The target is a lipocalin-like domain-containing protein.

Target sequence: MTFGGTISANVLNDGVEKGNVVKPSESELLGSWEYSAENAPDKYKLGALSIFQENGENNVFVQLDEREILGEKVNLVGNTINFEVTLEGIAFTVKLTAKGEALTGTYTSADGTFEIKGARVKIM

Starting minibinder sequence: SEIIIRNYTDEEIDETFRKAHRLMLKGGKRSPAEEKELEYLLSILRQLRKDFKEMYYERQRAAQ

A model of the two together, with the target as the first chain:
């Protein structure tokens, strides 16, 4: 008995999919996160992040109190993601690393580099 | 006081983010129905964020 249902079996057996081939991502970054940035202005101190793969690309959605921001120049390698967000015309470079349920990292602008911490969103 | 966020699973929250992201990428090409859907999805995400912020502050107070 071979992988006689090759087309179907190939999609299922090794996690590699035709056309949009991405190695099976076991990145702990994927999913939804709540973050805090102690050194940010109040309206940016707390927010949510969604990190997901779609169409062979990695995507970041950032939610703040009164706006939603799409991450740009997204690069995900292992459990570390780099991306840019632009807030009021100012670009911020963000680097985040996931370890289990914890998220840590930094954001960087002309003013310096500051800490971000976060946790995976869970239903209690 | 009790905060209940049991109307949504982790998967439903993730899917809500994905749907909102797709609609936001369309920009000015959204149909009227898609505009209404985006507003609905964002209202859910904003309420969830308010709920998580309240839980966050409650847990910080309890840890003191």
């Amino acid at each position: 008995m071979t992988f006689g249902g090759t087309i179907s079996a190939n999609v299922l057996n090794d996690g590699v999919e035709k056309g949009n081939v991405v190695k099976p991502s076991e990145s702990e970054l994927l999913g939804s996160w709540e973050y805090s940035a102690e050194n940010a202005p109040d309206k940016y101190k707390l927010g949510a992040l969604s990190i997901f793969q779609e169409n062979g690309e990695n995507n970041v959605f950032v939610q703040l109190d009164e706006r939603e921001i799409l991450g740009e120049k997204v690069n995900l390698v292992g459990n570390t993601i780099n991306f840019e967000v632009t807030l009021e015309g100012i670009a911020f470079t963000v680097k985040l690393t996931a370890k289990g349920e914890a998220l840590t990292g930094t954001y960087t602008s002309a003013d310096g580099t500051f800490e971000i911490k976060g946790a995976r969103v869970k239903i209690m | 006081s009790e905060i209940i966020i049991r109307n949504y699973t982790d998967e439903e929250i993730d899917e809500t983010f994905r749907k909102a992201h797709r609609l936001m990428l369309k920009g000015g090409k959204r149909s009227p129905a898609e505009e209404k859907e985006l507003e609905y999805l964002l209202s859910i995400l904003r309420q969830l964020r308010k709920d998580f912020k309240e839980m966050y502050y409650e847990r910080q107070r309890a840890a003191q």

All the structures and outcomes that follow are predicted by a model, and none has been measured in an experiment.

We begin with the binder mutation R46G, which scores below the starting design. R46, in helix 3, forms a salt bridge with target E68. Glycine gives up that charge and tends to loosen a helix. Either could matter, but the model cannot place this mutant reliably, so its contacts are unknown. The starting design remains the current lead.

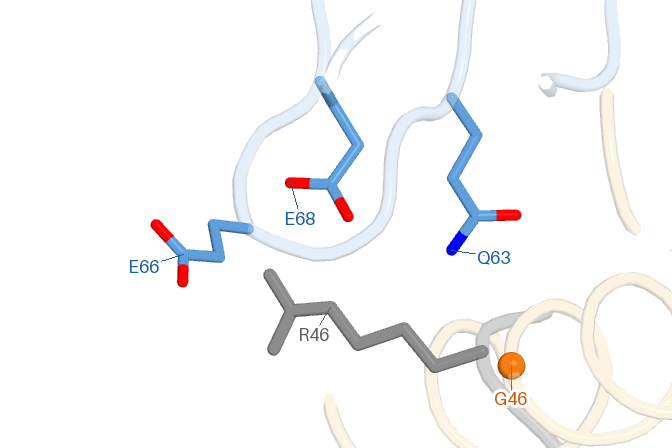
R46G, with the old side chain in gray, the new residue in orange, and target Q63, E66 and E68 in blue. Dashes in these pictures mark polar contacts in a single prediction; the discussion ignores those that don't recur across predictions.

Next is I5V, in helix 1, and predicted binding is essentially unchanged. The isoleucine rests against target I123, whereas the shorter valine makes no lasting contact. That bit of packing seems to be worth little, and the mutation is not kept.

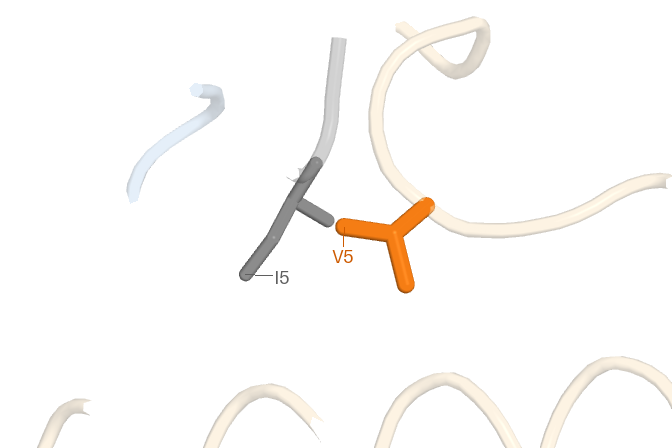
I5V, with the old binder laid onto the new pose and no target residue near enough to draw.

The mutant L45F is less likely to bind, by the model. L45 sits in helix 3 against the ring of target F61. No dependable pose emerges for the mutant, so we can only infer that a larger, more rigid side chain fits this space poorly. Leucine stays.

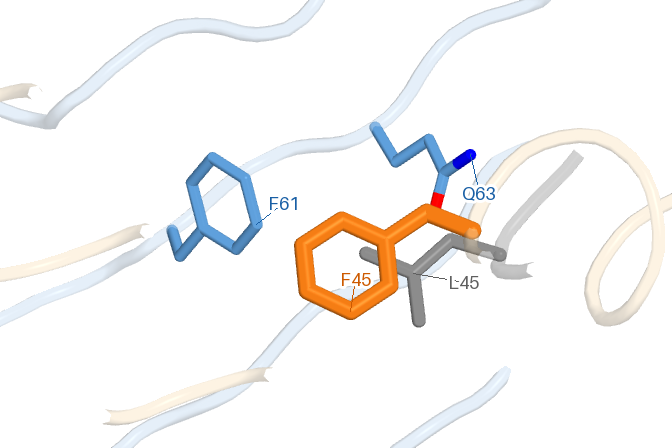
L45F beside target F61 and Q63.

With D10L, in helix 2, predicted binding becomes much stronger. The aspartate makes a hydrogen bond to the backbone of target I123; leucine instead lies against both V121 and I123. In helix 3, binder K53 gains packing against target D65, while binder R49 loses target L64. A plausible reading is that a carboxylate, which is costly to take out of water, suits this nonpolar patch badly despite its hydrogen bond. D10L becomes the current lead.

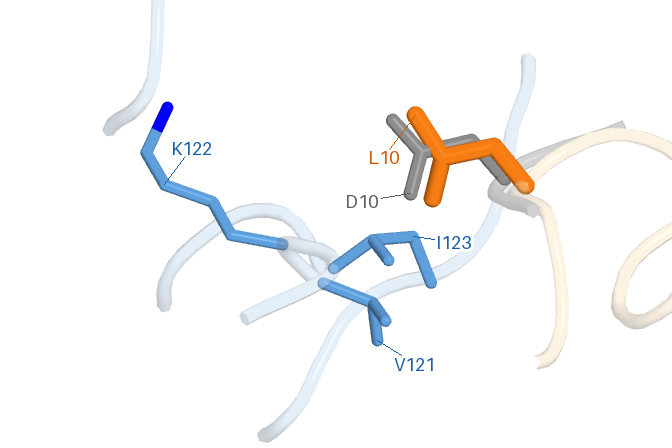
D10L with target V121, K122 and I123.

On that background, F52I scores above the current lead. In helix 3, the phenylalanine touches target V121, whereas isoleucine meets target E34 and A48. Nearby, binder L48 now reaches A48 too, and binder L45 trades a backbone hydrogen bond to target Q63 for packing against it. Binder R18 gains a hydrogen bond to the backbone of target Q53, although binder L25 and K53 give up some packing. The smaller side chain may let the helix settle better onto the target's strands. We carry F52I forward with D10L.

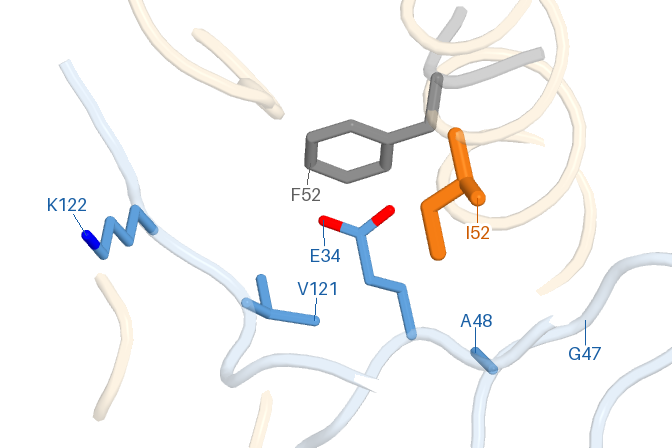
F52I among target E34, G47, A48, V121 and K122.

The double mutant I4F/H21S scores far below the current lead. In helix 1, I4 touches target M124, and phenylalanine does not hold that contact. In helix 2, H21 nestles among target F52, N59, F61 and L70, of which serine keeps only F52 and F61. Some of the packing just gained along helix 3 also disappears. Losing the histidine ring is a likely cause, but we cannot separate the two mutations, and neither is kept.

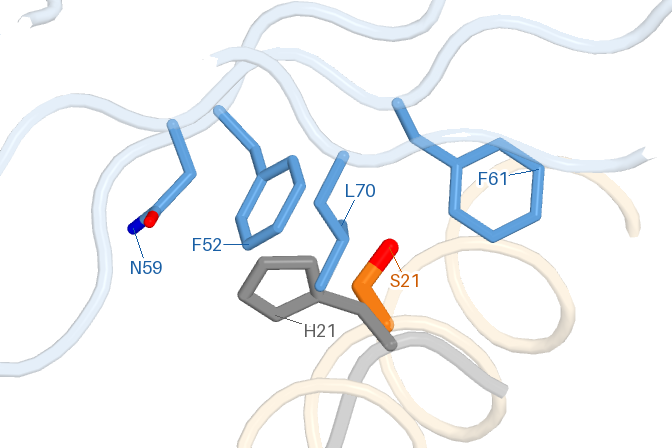
H21S with target F52, N59, F61 and L70.

L10Q leaves predicted binding about where it is. Glutamine still lies against target I123 but loses V121, which binder I3 picks up, and the hydrogen bond from binder D14 to target S32 goes. Since a neutral polar residue does about as well as leucine, the earlier gain at this position may owe more to removing aspartate than to adding a hydrophobic group. The current lead keeps L10.

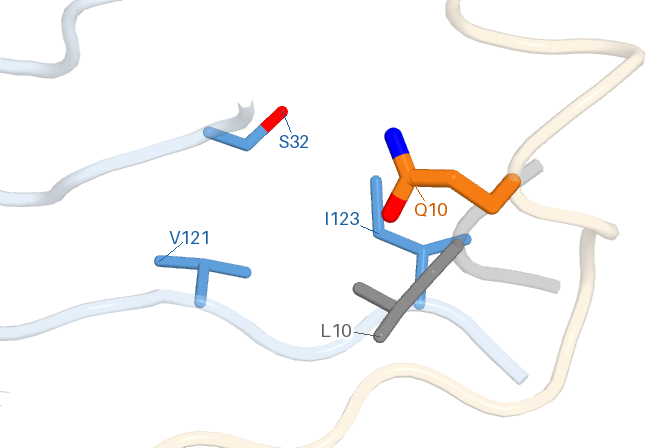
L10Q near target S32, V121 and I123.

For H21T/R49K, predicted binding is much weaker. Threonine retains target F52 and L70 but lets go of N59 and F61. In helix 3, lysine keeps the arginine's packing against target Q63, L64 and D65 and forms a salt bridge with D65, but loses the hydrogen bond to the backbone of target L46. Again a small residue may underfill the histidine's site, though either mutation could be responsible. Both are dropped.

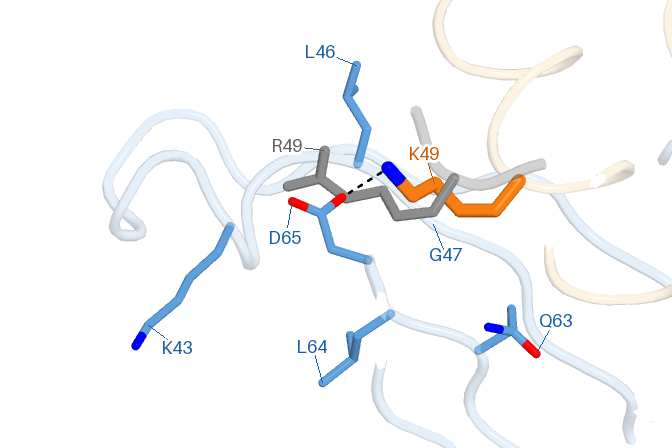
R49K with target K43, L46, G47, Q63, L64 and D65.

L48Q makes the design far less likely to bind, by the model. L48, in helix 3, covers the methyl group of target A48, while glutamine finds no stable partner. Its neighbors on the helix, L45 and R49, also lose packing along target Q63 to D65. This spot appears to favor a nonpolar side chain, perhaps to seat the whole stretch of helix, and leucine stays.

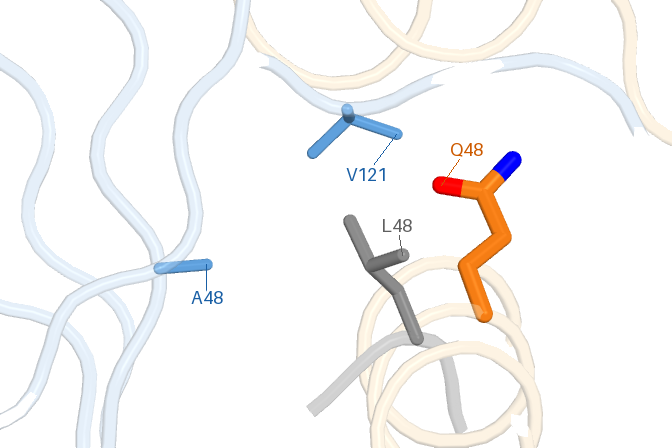
L48Q beside target A48 and V121.

Back in helix 2, R18D falls far below the current lead. The arginine lies along target F52 and hydrogen bonds to the backbone of target Q53. The mutant's placement is too uncertain to read contacts from. Aspartate is probably too short to do the same job, and it would bring negative charge toward target E54. We keep R18.

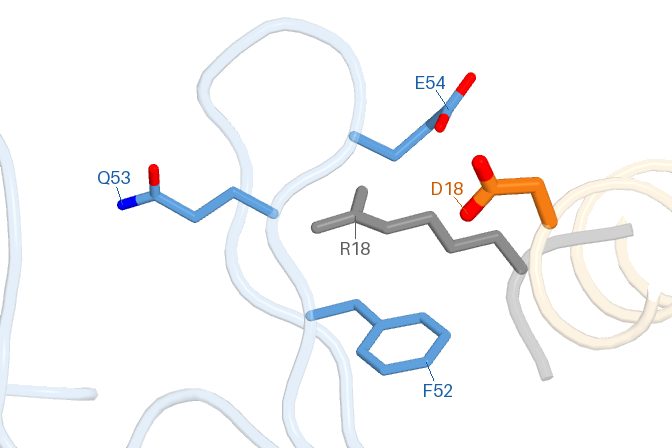
R18D with target F52, Q53 and E54.

The pair I5L/K50R is more likely to bind, by the model. In the current lead I5 only grazes target I123; with leucine, the backbone at this position hydrogen bonds to the backbone of target M124. In helix 3, K50 has no lasting contact, and arginine just brushes target D65. The new backbone bond is an appealing explanation, but neither mutation is tested alone. Both join the current lead.

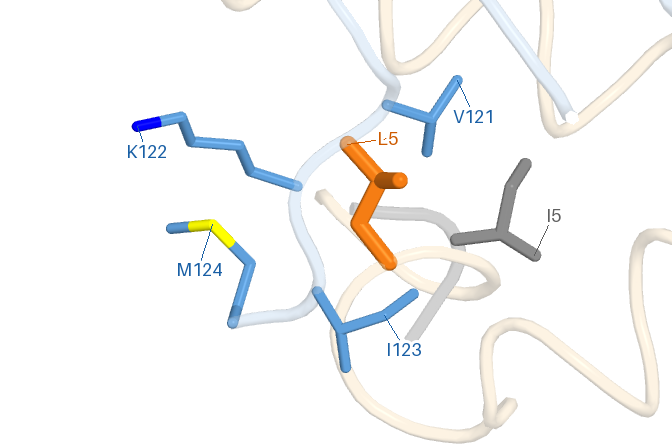
I5L alongside target V121, K122, I123 and M124.

H21M/M24W, both in helix 2, gives much weaker predicted binding. Methionine at 21 holds target F52 and F61 but loses N59 and L70. Tryptophan at 24 keeps target F61 and E68, and touches I69 in place of L70. The binder shifts on the target, and binder R22 and Y56 lose their packing against target E54 and S36, respectively. The bulky indole, the missing histidine or both may disturb the fit, and we keep neither mutation.

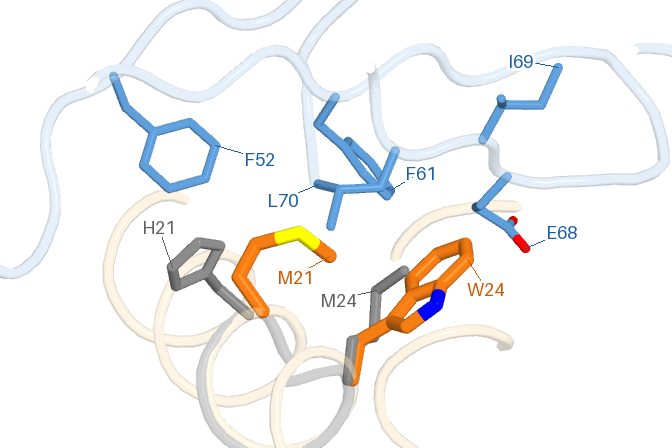
H21M/M24W with target F52, F61, E68, I69 and L70, the old binder laid onto the new pose.

Now take I44W, in helix 3, which scores far below the current lead. Neither side chain makes sustained contact with the target, so direct contacts do not explain this. Elsewhere, binder L10, D14 and I52 lose contacts while I13, L25 and R49 gain others. Tryptophan might alter how the binder's own helices fit together, but that is conjecture. I44 stays.

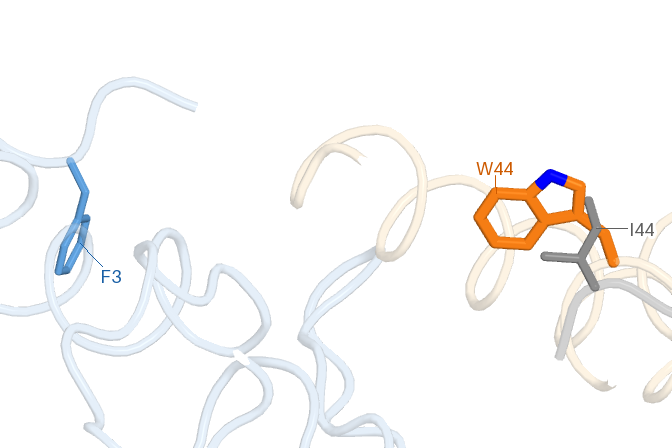
I44W with target F3.

By the model, L45S is much less likely to bind. Leucine presses against target F61 and Q63; serine hydrogen bonds to Q63 through both side chain and backbone, but leaves F61. The binder moves, and its H21 loses F61 as well. The new hydrogen bonds apparently cannot replace the nonpolar packing. Together with L45F, this suggests a site that favors a medium-sized aliphatic residue, and leucine is retained.

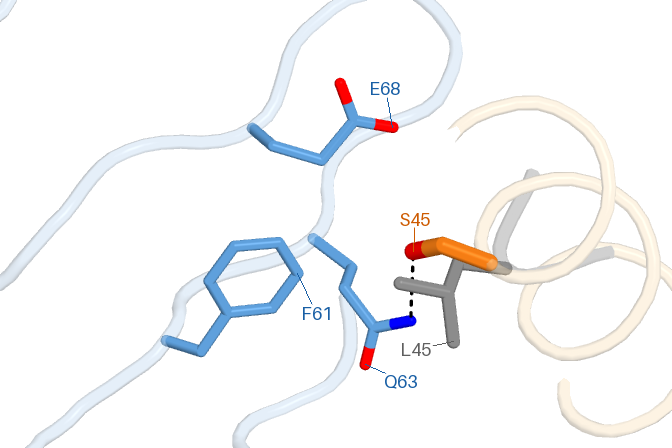
L45S near target F61, Q63 and E68.

R49A scores about level with the current lead. Alanine loses the hydrogen bond to the backbone of target L46 and the contact with G47, yet still touches Q63, L64 and D65. Neighbors may compensate, as binder R46 and R50 now lean on D65 and binder I52 reaches G47. The arginine thus looks dispensable, which hints that H21T is the costly half of H21T/R49K, though the backgrounds and substitutions differ. The current lead is unchanged.

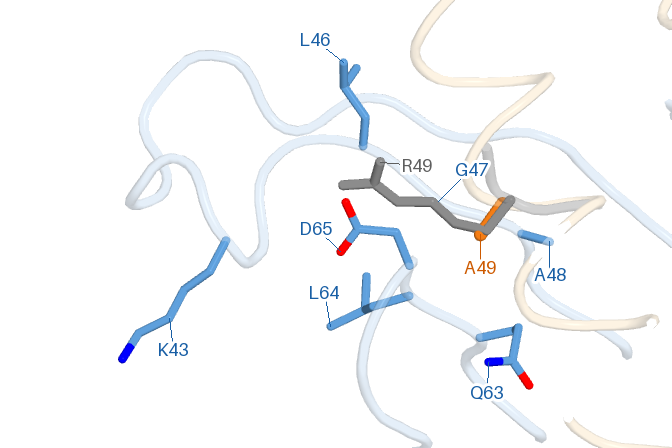
R49A among target L46, G47, Q63, L64 and D65.

The double mutant R6W/R18F has much weaker predicted binding. In the current lead, R6 in helix 1 rests against target M124, and R18 in helix 2 lies along target F52. The model finds no trustworthy arrangement for the mutant, so we cannot say what either ring touches. Taken with R18D, the result suggests that position 18 may need arginine's reach or its positive charge near target E54, though R6W could also be responsible. Both arginines stay.

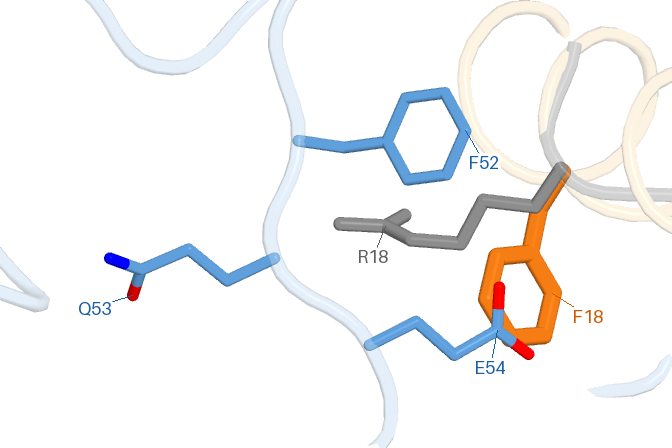
R18F with target F52, Q53 and E54, the mutant laid onto the earlier design's pose.

With L42Y, in helix 3, predicted binding hardly moves. Both side chains rest against target E68, and binder H21 gains a hydrogen bond to target N59. There seems to be room for a ring here but no clear reward for it, so L42 stays.

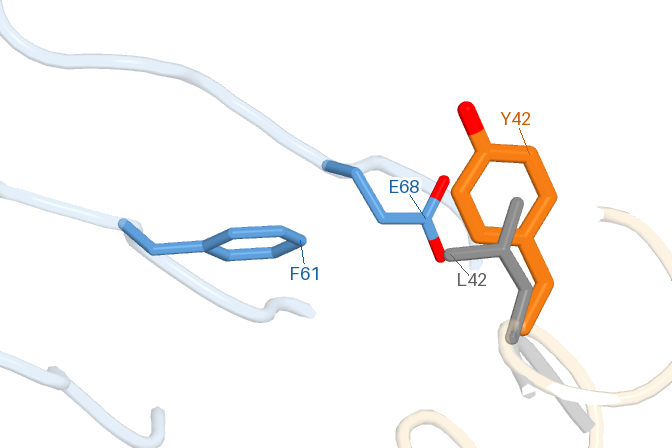
L42Y beside target F61 and E68.

T9E, in the loop before helix 2, is about as likely to bind as the current lead, by the model. Threonine and glutamate alike only skim target I123. Binder I3 gains a backbone hydrogen bond with target R120, binder E2 approaches the like-charged target E101, and some helix 2 contacts lapse. These changes may offset one another or simply matter little. The mutation is not carried forward.

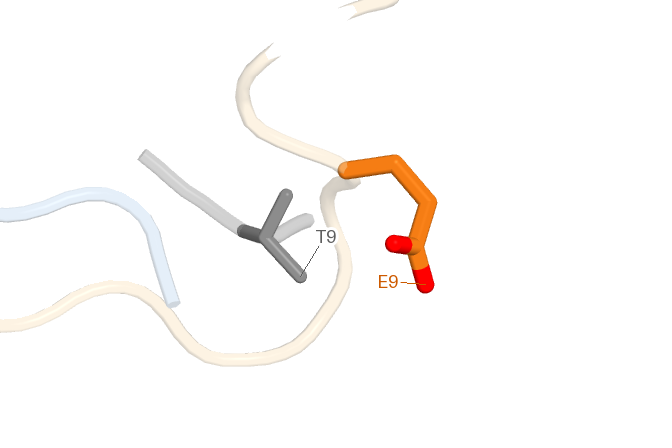
T9E, with no target residue near enough to draw.

The helix 2 mutant L10V/E12D scores on a par with the current lead. Valine gives up leucine's packing against target V121 and only grazes I123. E12 has no regular partner on the target, and aspartate there makes just a glancing contact with I123. Unless the mutations compensate for each other, this again suggests that close packing at position 10 is optional. Neither is kept.

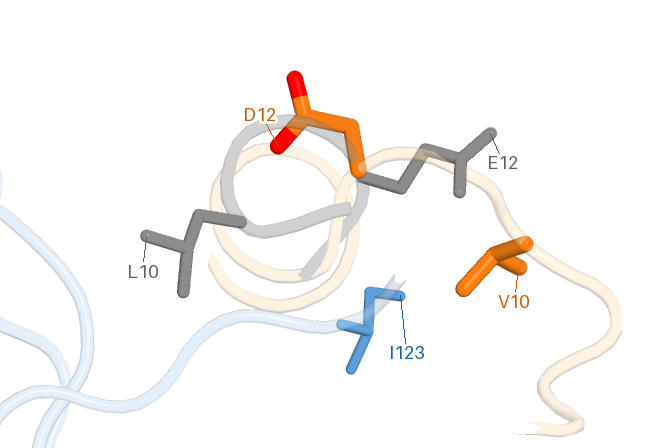
L10V/E12D with target I123, the old binder laid onto the new pose.

The best design overall is therefore I5L/D10L/K50R/F52I. It scores far above the starting design, and the model is confident of its interface.

Final sequence: SEIILRNYTLEEIDETFRKAHRLMLKGGKRSPAEEKELEYLLSILRQLRRDIKEMYYERQRAAQ

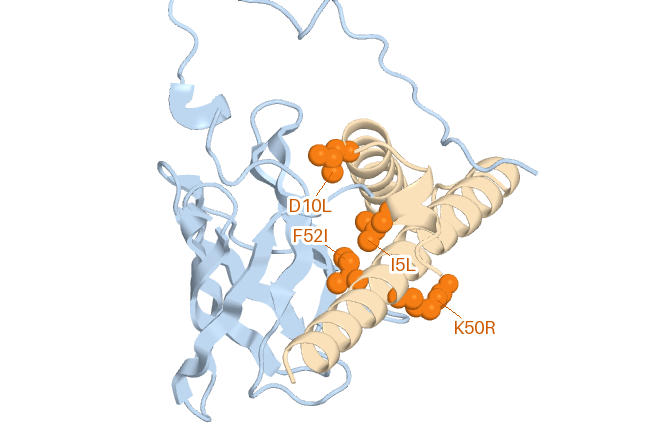
The whole final complex, with the target in pale blue, the binder in pale orange and the side chains of I5L/D10L/K50R/F52I as orange spheres.

So what does this target want from a binder? The predictions favor helices 2 and 3 lying across its strands and covering target F52, F61 and L70. Binder F17, A20, H21, M24 and L45 supply that cover. Leucine is preferred at 45 over both phenylalanine and serine. Histidine is the safest choice at 21, although every replacement comes with a second mutation. Next to target A48, the model favors aliphatic side chains, with leucine at binder position 48 and isoleucine at 52.

Around this center, the predictions favor long, positively charged residues: binder R18 along target F52, and binder R46 paired with target E68. Binder R22 and R59 also form salt bridges, with target E54 and E34, though their worth is untested. Near the target's C-terminus, binder position 10 does best uncharged, with leucine, glutamine and probably valine all serving. L5 and R50 are favored as a pair, and binder positions 9, 42 and 49 have some latitude.

The changes to avoid in the binder, by these predictions, are aspartate at 10 or 18, glycine at 46, polar residues at 45 or 48, and added bulk at 44, 45 and possibly 24. Above all, the model favors keeping the nonpolar packing over target F61, even when a hydrogen bond is on offer in exchange.